Target, the bacterial major cold shock protein CspA: MPDRETGTVKWFDASRSYGYVTRDQGGVIYVSYNSFRDKDSCFLVIGSRVEFVVVSTDAGTSVQDLTVIE

Starting design, a 90-residue minibinder: MSEEDKRVMKYMEKIVVKYPEVIEEAHRMIEEEVEKHRGNISEKELDEIVERIMEDVRKKMPDASEDYMDAMRKFLRMMLRSLAEEKRNQ

Computed backbone of the complex, before any changes:
Amino acid sequence: MPDRETGTVKWFDASRSYGYVTRDQGGVIYVSYNSFRDKDSCFLVIGSRVEFVVVSTDAGTSVQDLTVIE
Amino acid sequence: MSEEDKRVMKYMEKIVVKYPEVIEEAHRMIEEEVEKHRGNISEKELDEIVERIMEDVRKKMPDASEDYMDAMRKFLRMMLRSLAEEKRNQ
């Protein structure tokens, strides 16, 4: 069972529905429409805190199940 | 998202694993340019800024293929345009 991470939204382009976050454990990771838990609420405010799962494969690293931390 | 955007993002997903600090520095350089111009960046200036940043990126990603460099260039162009527009609307 993959651990959930937290991070901070660094940039997000609402018109294209992608951006990136800085991971609390270090580094950056890209987020897109497919990253969101709620596909009807795909918007991030720069500086917001988020929680997510990171999936790494030989093809790349992606964010899944992204939620905004209230 | 267009097919070109999807392709760019697939390359960027690989780049973040191998060169995370390069992306962070490029973003900082873009933020400085946006602030300096208060978001008022012509298309010519946008191209010039992106190419200046890409000179630095190439030094920091010496083993990256031209496909990776092209994806990074397109990504930075999108980010600069997006952040400049956001700044102008403040």

The site lay on a β-sheet face of CspA that exposed the aromatic residues W11, Y18, Y20 and Y30. Around them were the target's aliphatic V28 and I29, basic K10 and R16, and the segment from T57 to S62. In the starting design, binder helix 1 ran from target R16 across Y18 and Y30 to V28, helix 2 met K10, Y20 and V28, and helix 4 covered W11 and the neighbouring tyrosines. All structures and binding effects described here were computed, not measured.

## Round 1: K14R

Against the starting design, which served as the first reference, the K14R variant roughly tied on predicted affinity. Binder K14, in helix 1, only grazed target A59, and the arginine made no stable contact. The exchange preserved the positive charge at a peripheral position and was not carried forward.

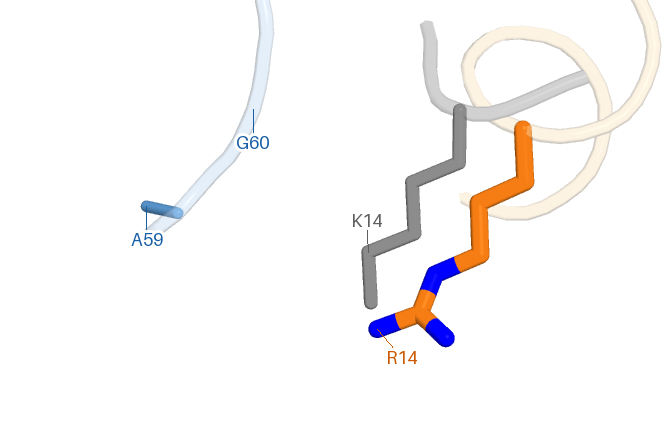
Binder K14R near target A59 and G60, with the old side chain in gray, the new one in orange and target residues in blue. Here and below, any dashes link polar atoms that lie close in one sampled model; the text counts only contacts that most of the models share.

## Round 2: E86K

With E86K, predicted affinity held about level. Glutamate and lysine at this helix 4 position each made only marginal contact with target I46, which may explain why the charge reversal was tolerated. Binder F75 lost its contact with target Y30 at no evident cost. The reference was unchanged.

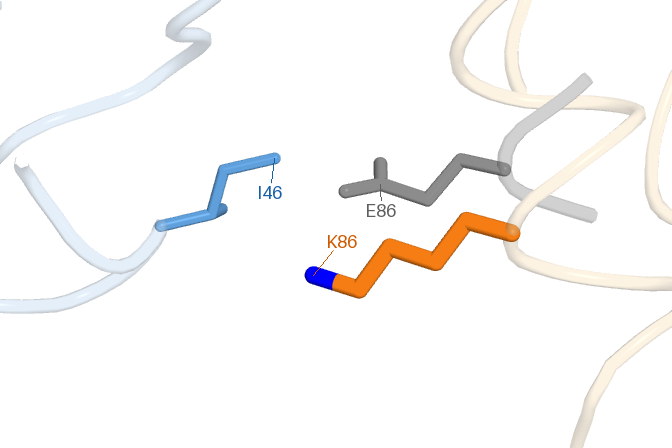
Binder E86K beside target I46.

## Round 3: M9Q/V17N/E86Y

M9Q/V17N/E86Y greatly improved predicted affinity for the target. In helix 1, M9 had rested against target Y18 and Y30; glutamine kept the Y18 contact and hydrogen-bonded to Y30. Further along, binder V17 had scarcely reached target T61, whereas asparagine formed a hydrogen bond with it. Binder Y86, in helix 4, had no persistent partner. Elsewhere, binder M1 and D5 gained packing against target R16, as did binder V16 against target Y20, while binder F75 and M78 lost their contacts with target Y30 and Y18, respectively.

Amide side chains suit the hydroxyl groups of tyrosine and threonine, so the new hydrogen bonds were a plausible source of the gain, although this round did not separate the mutations. All three were carried into the new reference.

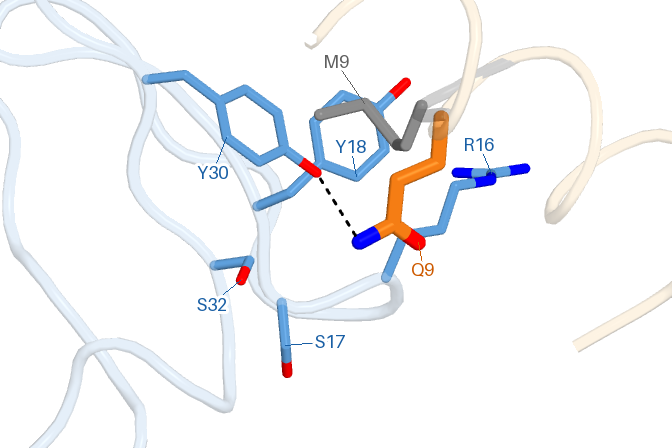
Binder M9Q among target R16, Y18, Y30 and S32, with the old binder superimposed on the new pose.

## Round 4: I23V/E31M/L83I

Modelled affinity after I23V/E31M/L83I was sharply reduced. In helix 2, E31 had formed a salt bridge with target K10, which the uncharged methionine could not replace. Binder V23 (helix 2) and I83 (helix 4) still lay against target Y20 and W11, respectively, and binder M78 exchanged target D13 for Y18. The missing charge pair was the most visible explanation, but a poorer fit on the two rings could also have contributed. The mutations were discarded.

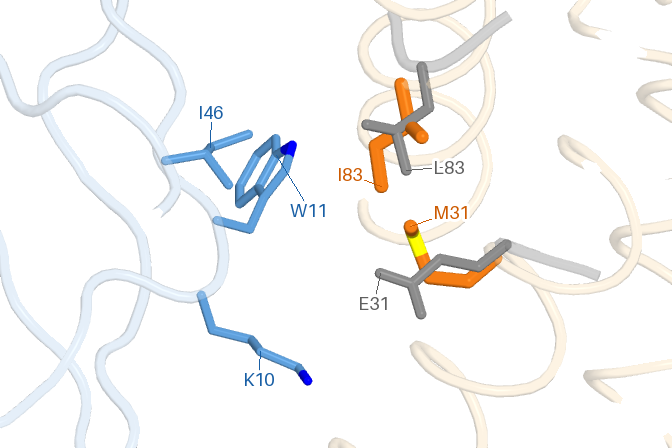
Binder L83I and E31M with target K10, W11 and I46.

## Round 5: D5E/E24K/E31Y

Relative to the reference, D5E/E24K/E31Y was predicted to be highly detrimental to binding. Binder D5 (helix 1) and E31 (helix 2) had formed salt bridges with target R16 and K10, and binder E24 had leaned on target V28. The variant could not be placed reliably, so its contacts were unknown. Removing two acidic residues and adding a lysine may have been unfavourable at a site bordered by basic side chains.

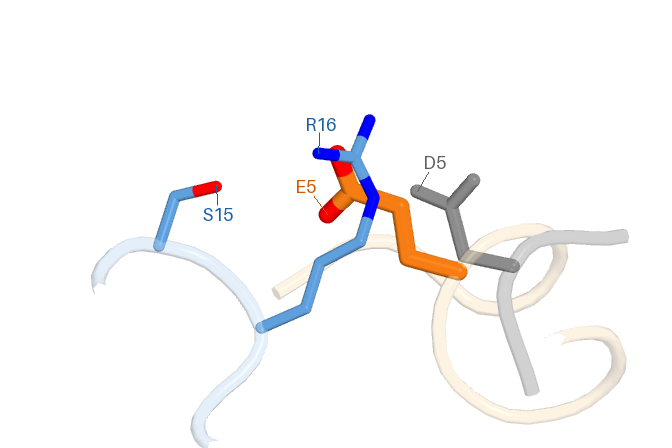
Binder D5E near target S15 and R16, with the variant superimposed on the reference pose.

## Round 6: Q9M/M12Q/F75H

Q9M/M12Q/F75H appeared strongly detrimental to modelled binding. In helix 1, the restored M9 lacked the hydrogen bond to target Y30 and merely brushed the surface, while Q12 lost the faint contacts of M12 with target Y18 and Y30. In helix 4, F75 had spanned target W11, Y18 and Y20; the smaller, more polar histidine contacted Y20 and Y30 and hydrogen-bonded to Y20. The binder also shifted, losing packing on target R16 and V28 while its N17 gained contacts. No single mutation could be held responsible, and none was kept.

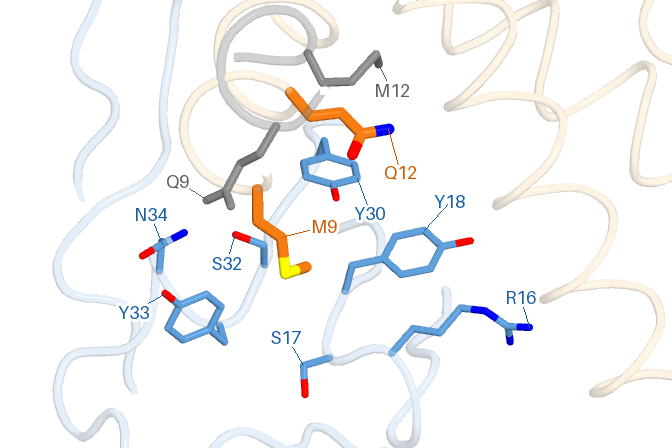
Binder Q9M and M12Q near target R16, Y18, Y30 and S32 to N34, with the old binder superimposed on the new pose.

## Round 7: F75R/M78F/M79R

Against the reference, the F75R/M78F/M79R variant lost heavily on predicted affinity. In helix 4, F75 and M79 had together covered target W11, Y18 and Y20, and M78 had lain against target D13 and R16. No dependable binding arrangement emerged for the variant. Two charged arginines were probably poor substitutes for hydrophobic cover over the rings, although the bulkier residue at position 78 may also have mattered.

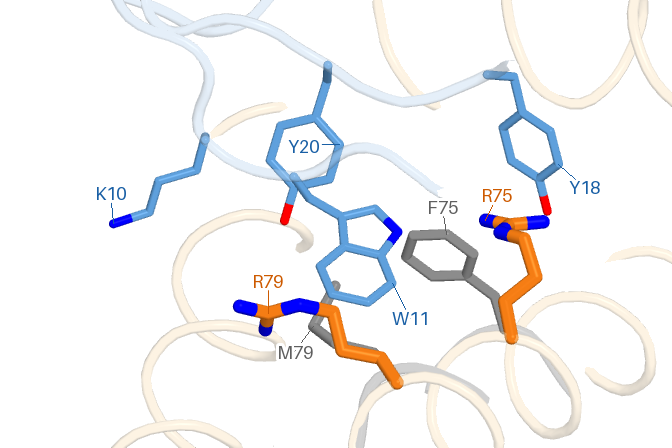
Binder F75R and M79R with target K10, W11, Y18 and Y20, the variant being superimposed on the reference pose.

## Round 8: I23L

As a result of I23L, predicted affinity increased greatly. Both side chains at this helix 2 position packed against target Y20, and the contact changes arose elsewhere. Binder E13 and N17 gained packing on target A59, N17 added a hydrogen bond to the A59 backbone, and binder M79 lost contact with target Y20. Leucine matches isoleucine in size but branches one carbon further from the backbone, a shape that may have let helix 1 settle against the target loop. This variant became the reference.

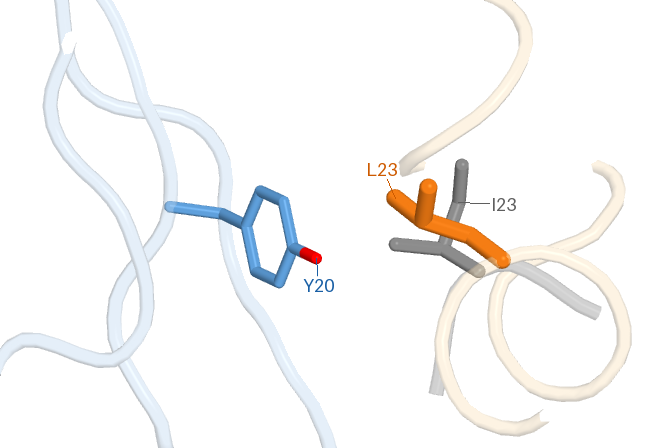
Binder I23L beside target Y20.

## Round 9: N17V

N17V severely weakened computed affinity for the target. From helix 1, N17 had hydrogen-bonded to the backbone of target A59 and T61 and to the T61 side chain, while packing against A59 and G60. Valine, whose side chain cannot form hydrogen bonds, only skimmed T61. Binder Q9 also lost its hydrogen bond to target Y30. This single reversion, which was not kept, pointed to asparagine as a polar anchor for the helix.

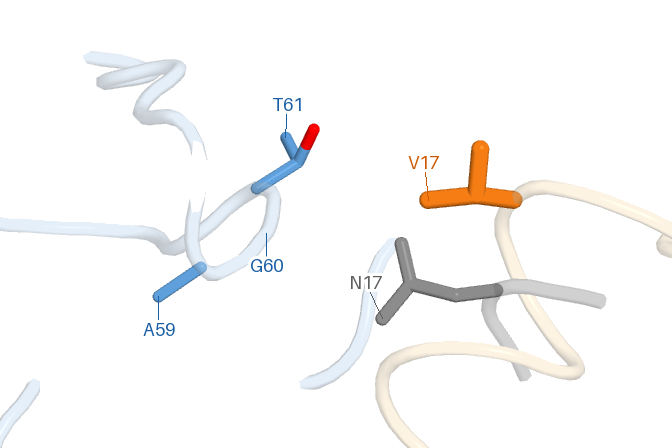
Binder N17V with target A59, G60 and T61.

## Round 10: L23Y

Predicted affinity after L23Y was much reduced. Binder L23 had sat against target Y20, whereas the tyrosine variant had no convincing placement on CspA. No new contacts were therefore available to explain the loss, but a large, rigid ring with a polar tip may not have fitted the space that leucine occupied.

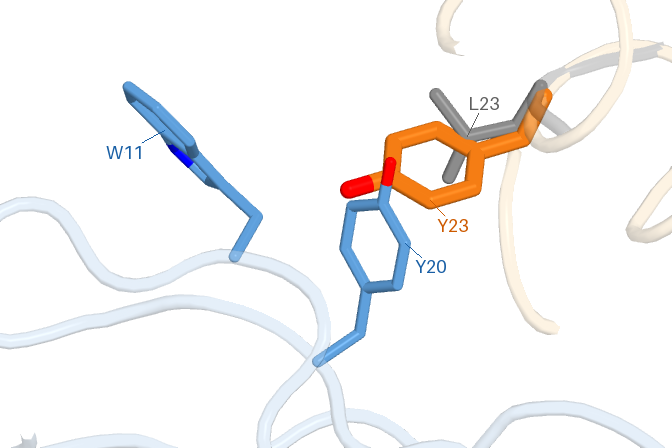
Binder L23Y near target W11 and Y20, with the variant superimposed on the reference pose.

## Round 11: P20A

Relative to the reference, P20A was expected to be detrimental to binding. Proline and alanine at this helix 2 position both barely reached target V28, so the direct contacts did not explain the result. Binder E13 and N17, however, lost their interactions with target A59. Proline restricts the backbone and may have helped to orient helix 1 towards that loop. It was retained.

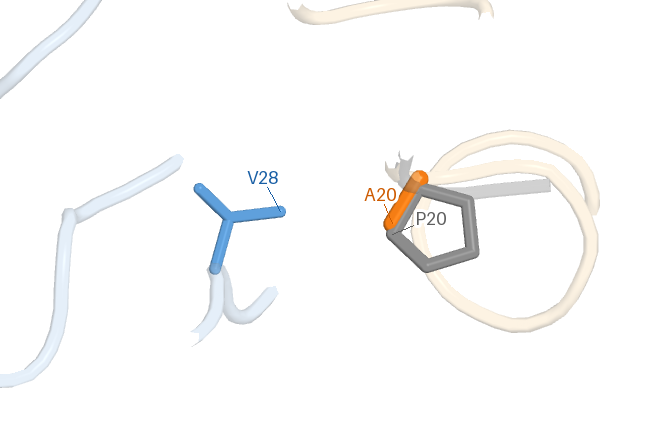
Binder P20A beside target V28.

## Round 12: V16A/H27M/E31G

V16A/H27M/E31G appeared very detrimental to predicted binding. Binder V16, in helix 1, had nestled among target Y20, V28, I29 and Y30. In helix 2, H27 had hydrogen-bonded to target Y20 and lain against target K10, the salt-bridge partner of binder E31. The variant's position on the target was uncertain. A smaller hydrophobic side chain, the removal of two polar groups and a helix-destabilising glycine could each have contributed.

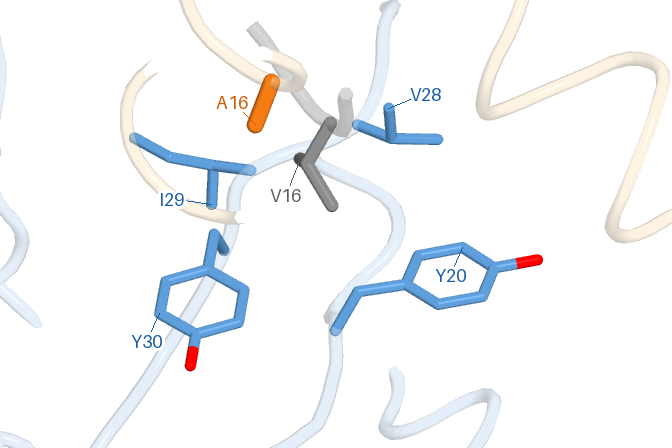
Binder V16A with target Y20, V28, I29 and Y30.

## Round 13: V8A/E13D/E24R

Against the reference, V8A/E13D/E24R lost by a wide margin on computed affinity. In helix 1, V8 had hardly touched target Y18, whereas E13 had packed against target Y30 and A59; E24, in helix 2, had contacted target V28. No reliable complex was obtained. The shorter aspartate or the charge reversal at position 24 may have been responsible, but neither was tested alone.

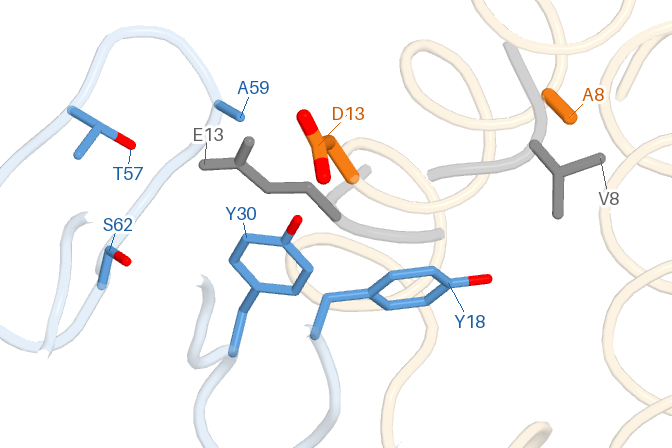
Binder E13D and V8A near target Y18, Y30 and A59, with the variant superimposed on the reference pose.

## Round 14: N17I

As a result of N17I, modelled affinity decreased steeply. Isoleucine packed against target T61 but supplied none of the hydrogen bonds that asparagine had made to target A59 and T61. Binder Q9 again lost its bond to target Y30. Together with N17V, this suggested that hydrophobic contact could not replace polar recognition here.

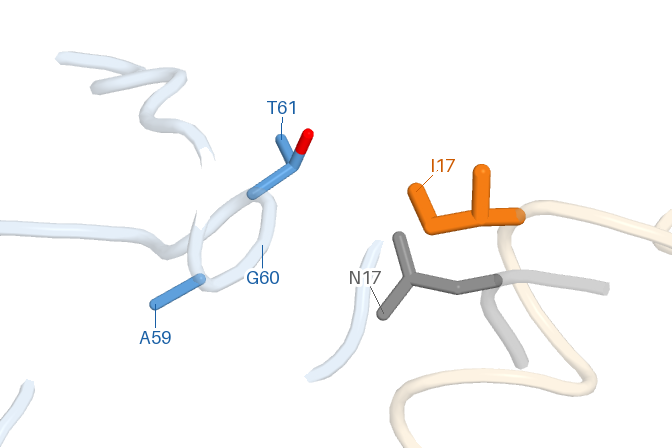
Binder N17I with target A59, G60 and T61.

## Round 15: Q9F

Q9F greatly weakened predicted affinity for the target. Phenylalanine preserved the helix 1 contact with target Y18 but gave up the hydrogen bond to Y30. Nearby, binder M12 moved from target Y18 to Y30, and binder E13 and V16 lost contact with target A59 and Y20, respectively. Despite its aromatic surroundings, the position seemed better served by a flexible amide than by another ring.

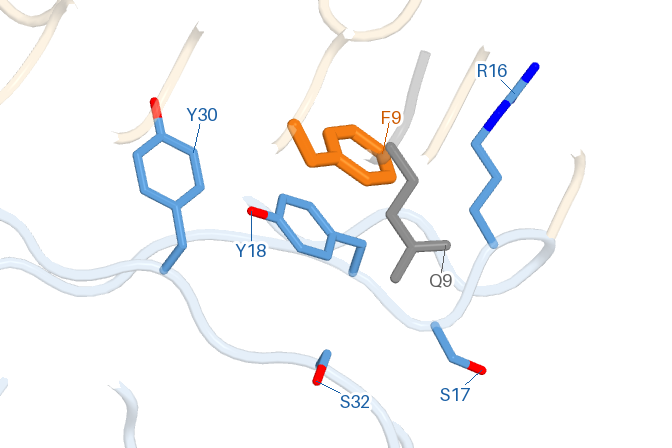
Binder Q9F among target R16, Y18, Y30 and S32.

## Round 16: L23R

Computed affinity after L23R was strongly reduced. Like leucine, arginine lay against target Y20, and it also reached V28 and hydrogen-bonded to its backbone. The binder shifted, however: its M1 and N17 found new contacts with target Y33 and Y30, while its M1 and D5 disengaged from target R16, breaking the salt bridge. Accommodating the long, charged side chain apparently cost more than the added contacts returned.

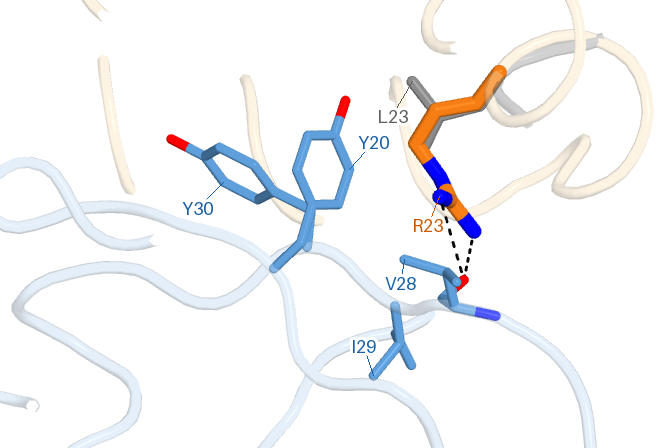
Binder L23R with target Y20, V28, I29 and Y30, the old binder being superimposed on the new pose.

## Round 17: E13L/L23A/E24L

Relative to the reference, E13L/L23A/E24L was predicted to be severely detrimental to binding. Binder E13 had contacted target Y30 and A59, and binder L23 and E24 had rested on target Y20 and V28. The variant could not be positioned with confidence. Alanine may have left a gap over target Y20, but its effect could not be separated from the loss of two glutamates.

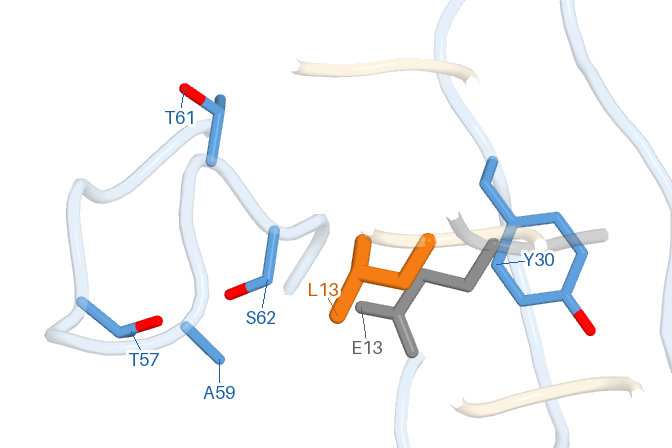
Binder E13L with target Y30, T57, A59, T61 and S62.

## Round 18: Q9E/V16N/M79Q

Q9E/V16N/M79Q appeared highly detrimental to computed binding. The mutations placed a charge where binder Q9 had met target Y18 and Y30. They also put amides in place of binder V16, which had packed against target Y20 and V28 to Y30, and binder M79, which had covered target W11. No trustworthy pose resulted, so the cost of burying these more polar groups remained only a possible explanation. The reference stood.

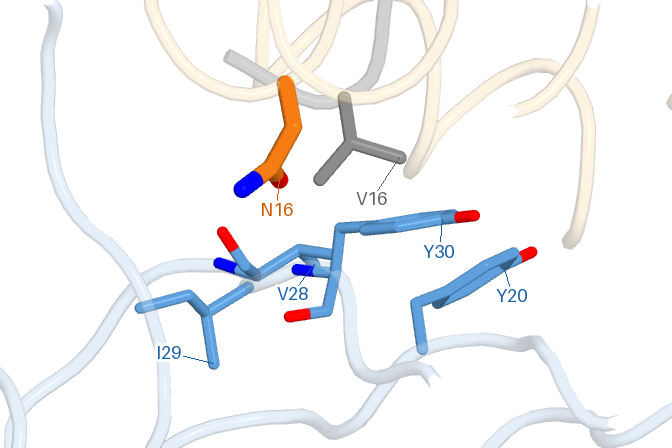
Binder V16N with target Y20, V28, I29 and Y30.

## Final design and preferences of the site

The best design was the round 8 variant, M9Q/V17N/I23L/E86Y relative to the start, and its predicted affinity far exceeded that of the starting design.

Final sequence: MSEEDKRVQKYMEKIVNKYPEVLEEAHRMIEEEVEKHRGNISEKELDEIVERIMEDVRKKMPDASEDYMDAMRKFLRMMLRSLAEYKRNQ

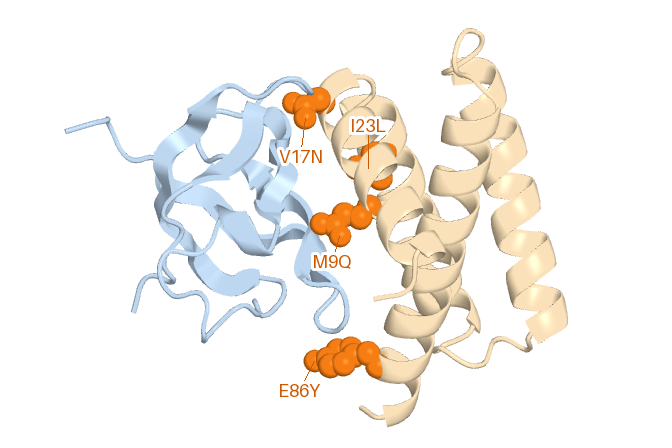
The final complex, with CspA in pale blue, the binder in pale orange and side chains that differ from the start as orange spheres.

The predictions favoured hydrophobic cover over the aromatic face of CspA, bordered by well-placed polar groups. In the confidently modelled final interface, binder V16 and L23 lay on target Y20, binder F75 spanned target W11, Y18 and Y20, and binder M79, S82 and L83 added to the cover of W11. Binder H27 hydrogen-bonded to target Y20, and the acidic binder residues D5 and E31 paired with target R16 and K10.

Single mutations gave the clearest guidance on the binder. The predictions preferred leucine at position 23 over isoleucine, tyrosine or arginine; asparagine at 17, bonding to target A59 and T61, over valine or isoleucine; glutamine at 9, bonding to target Y30, over phenylalanine; and proline at 20 over alanine. Peripheral positions 14 and 86 tolerated the substitutions tried. The predictions also disfavoured variants that removed the acid at binder position 31, replaced E24, shrank V16 or made positions 16, 75 or 79 more polar, although these changes were tested only in combinations.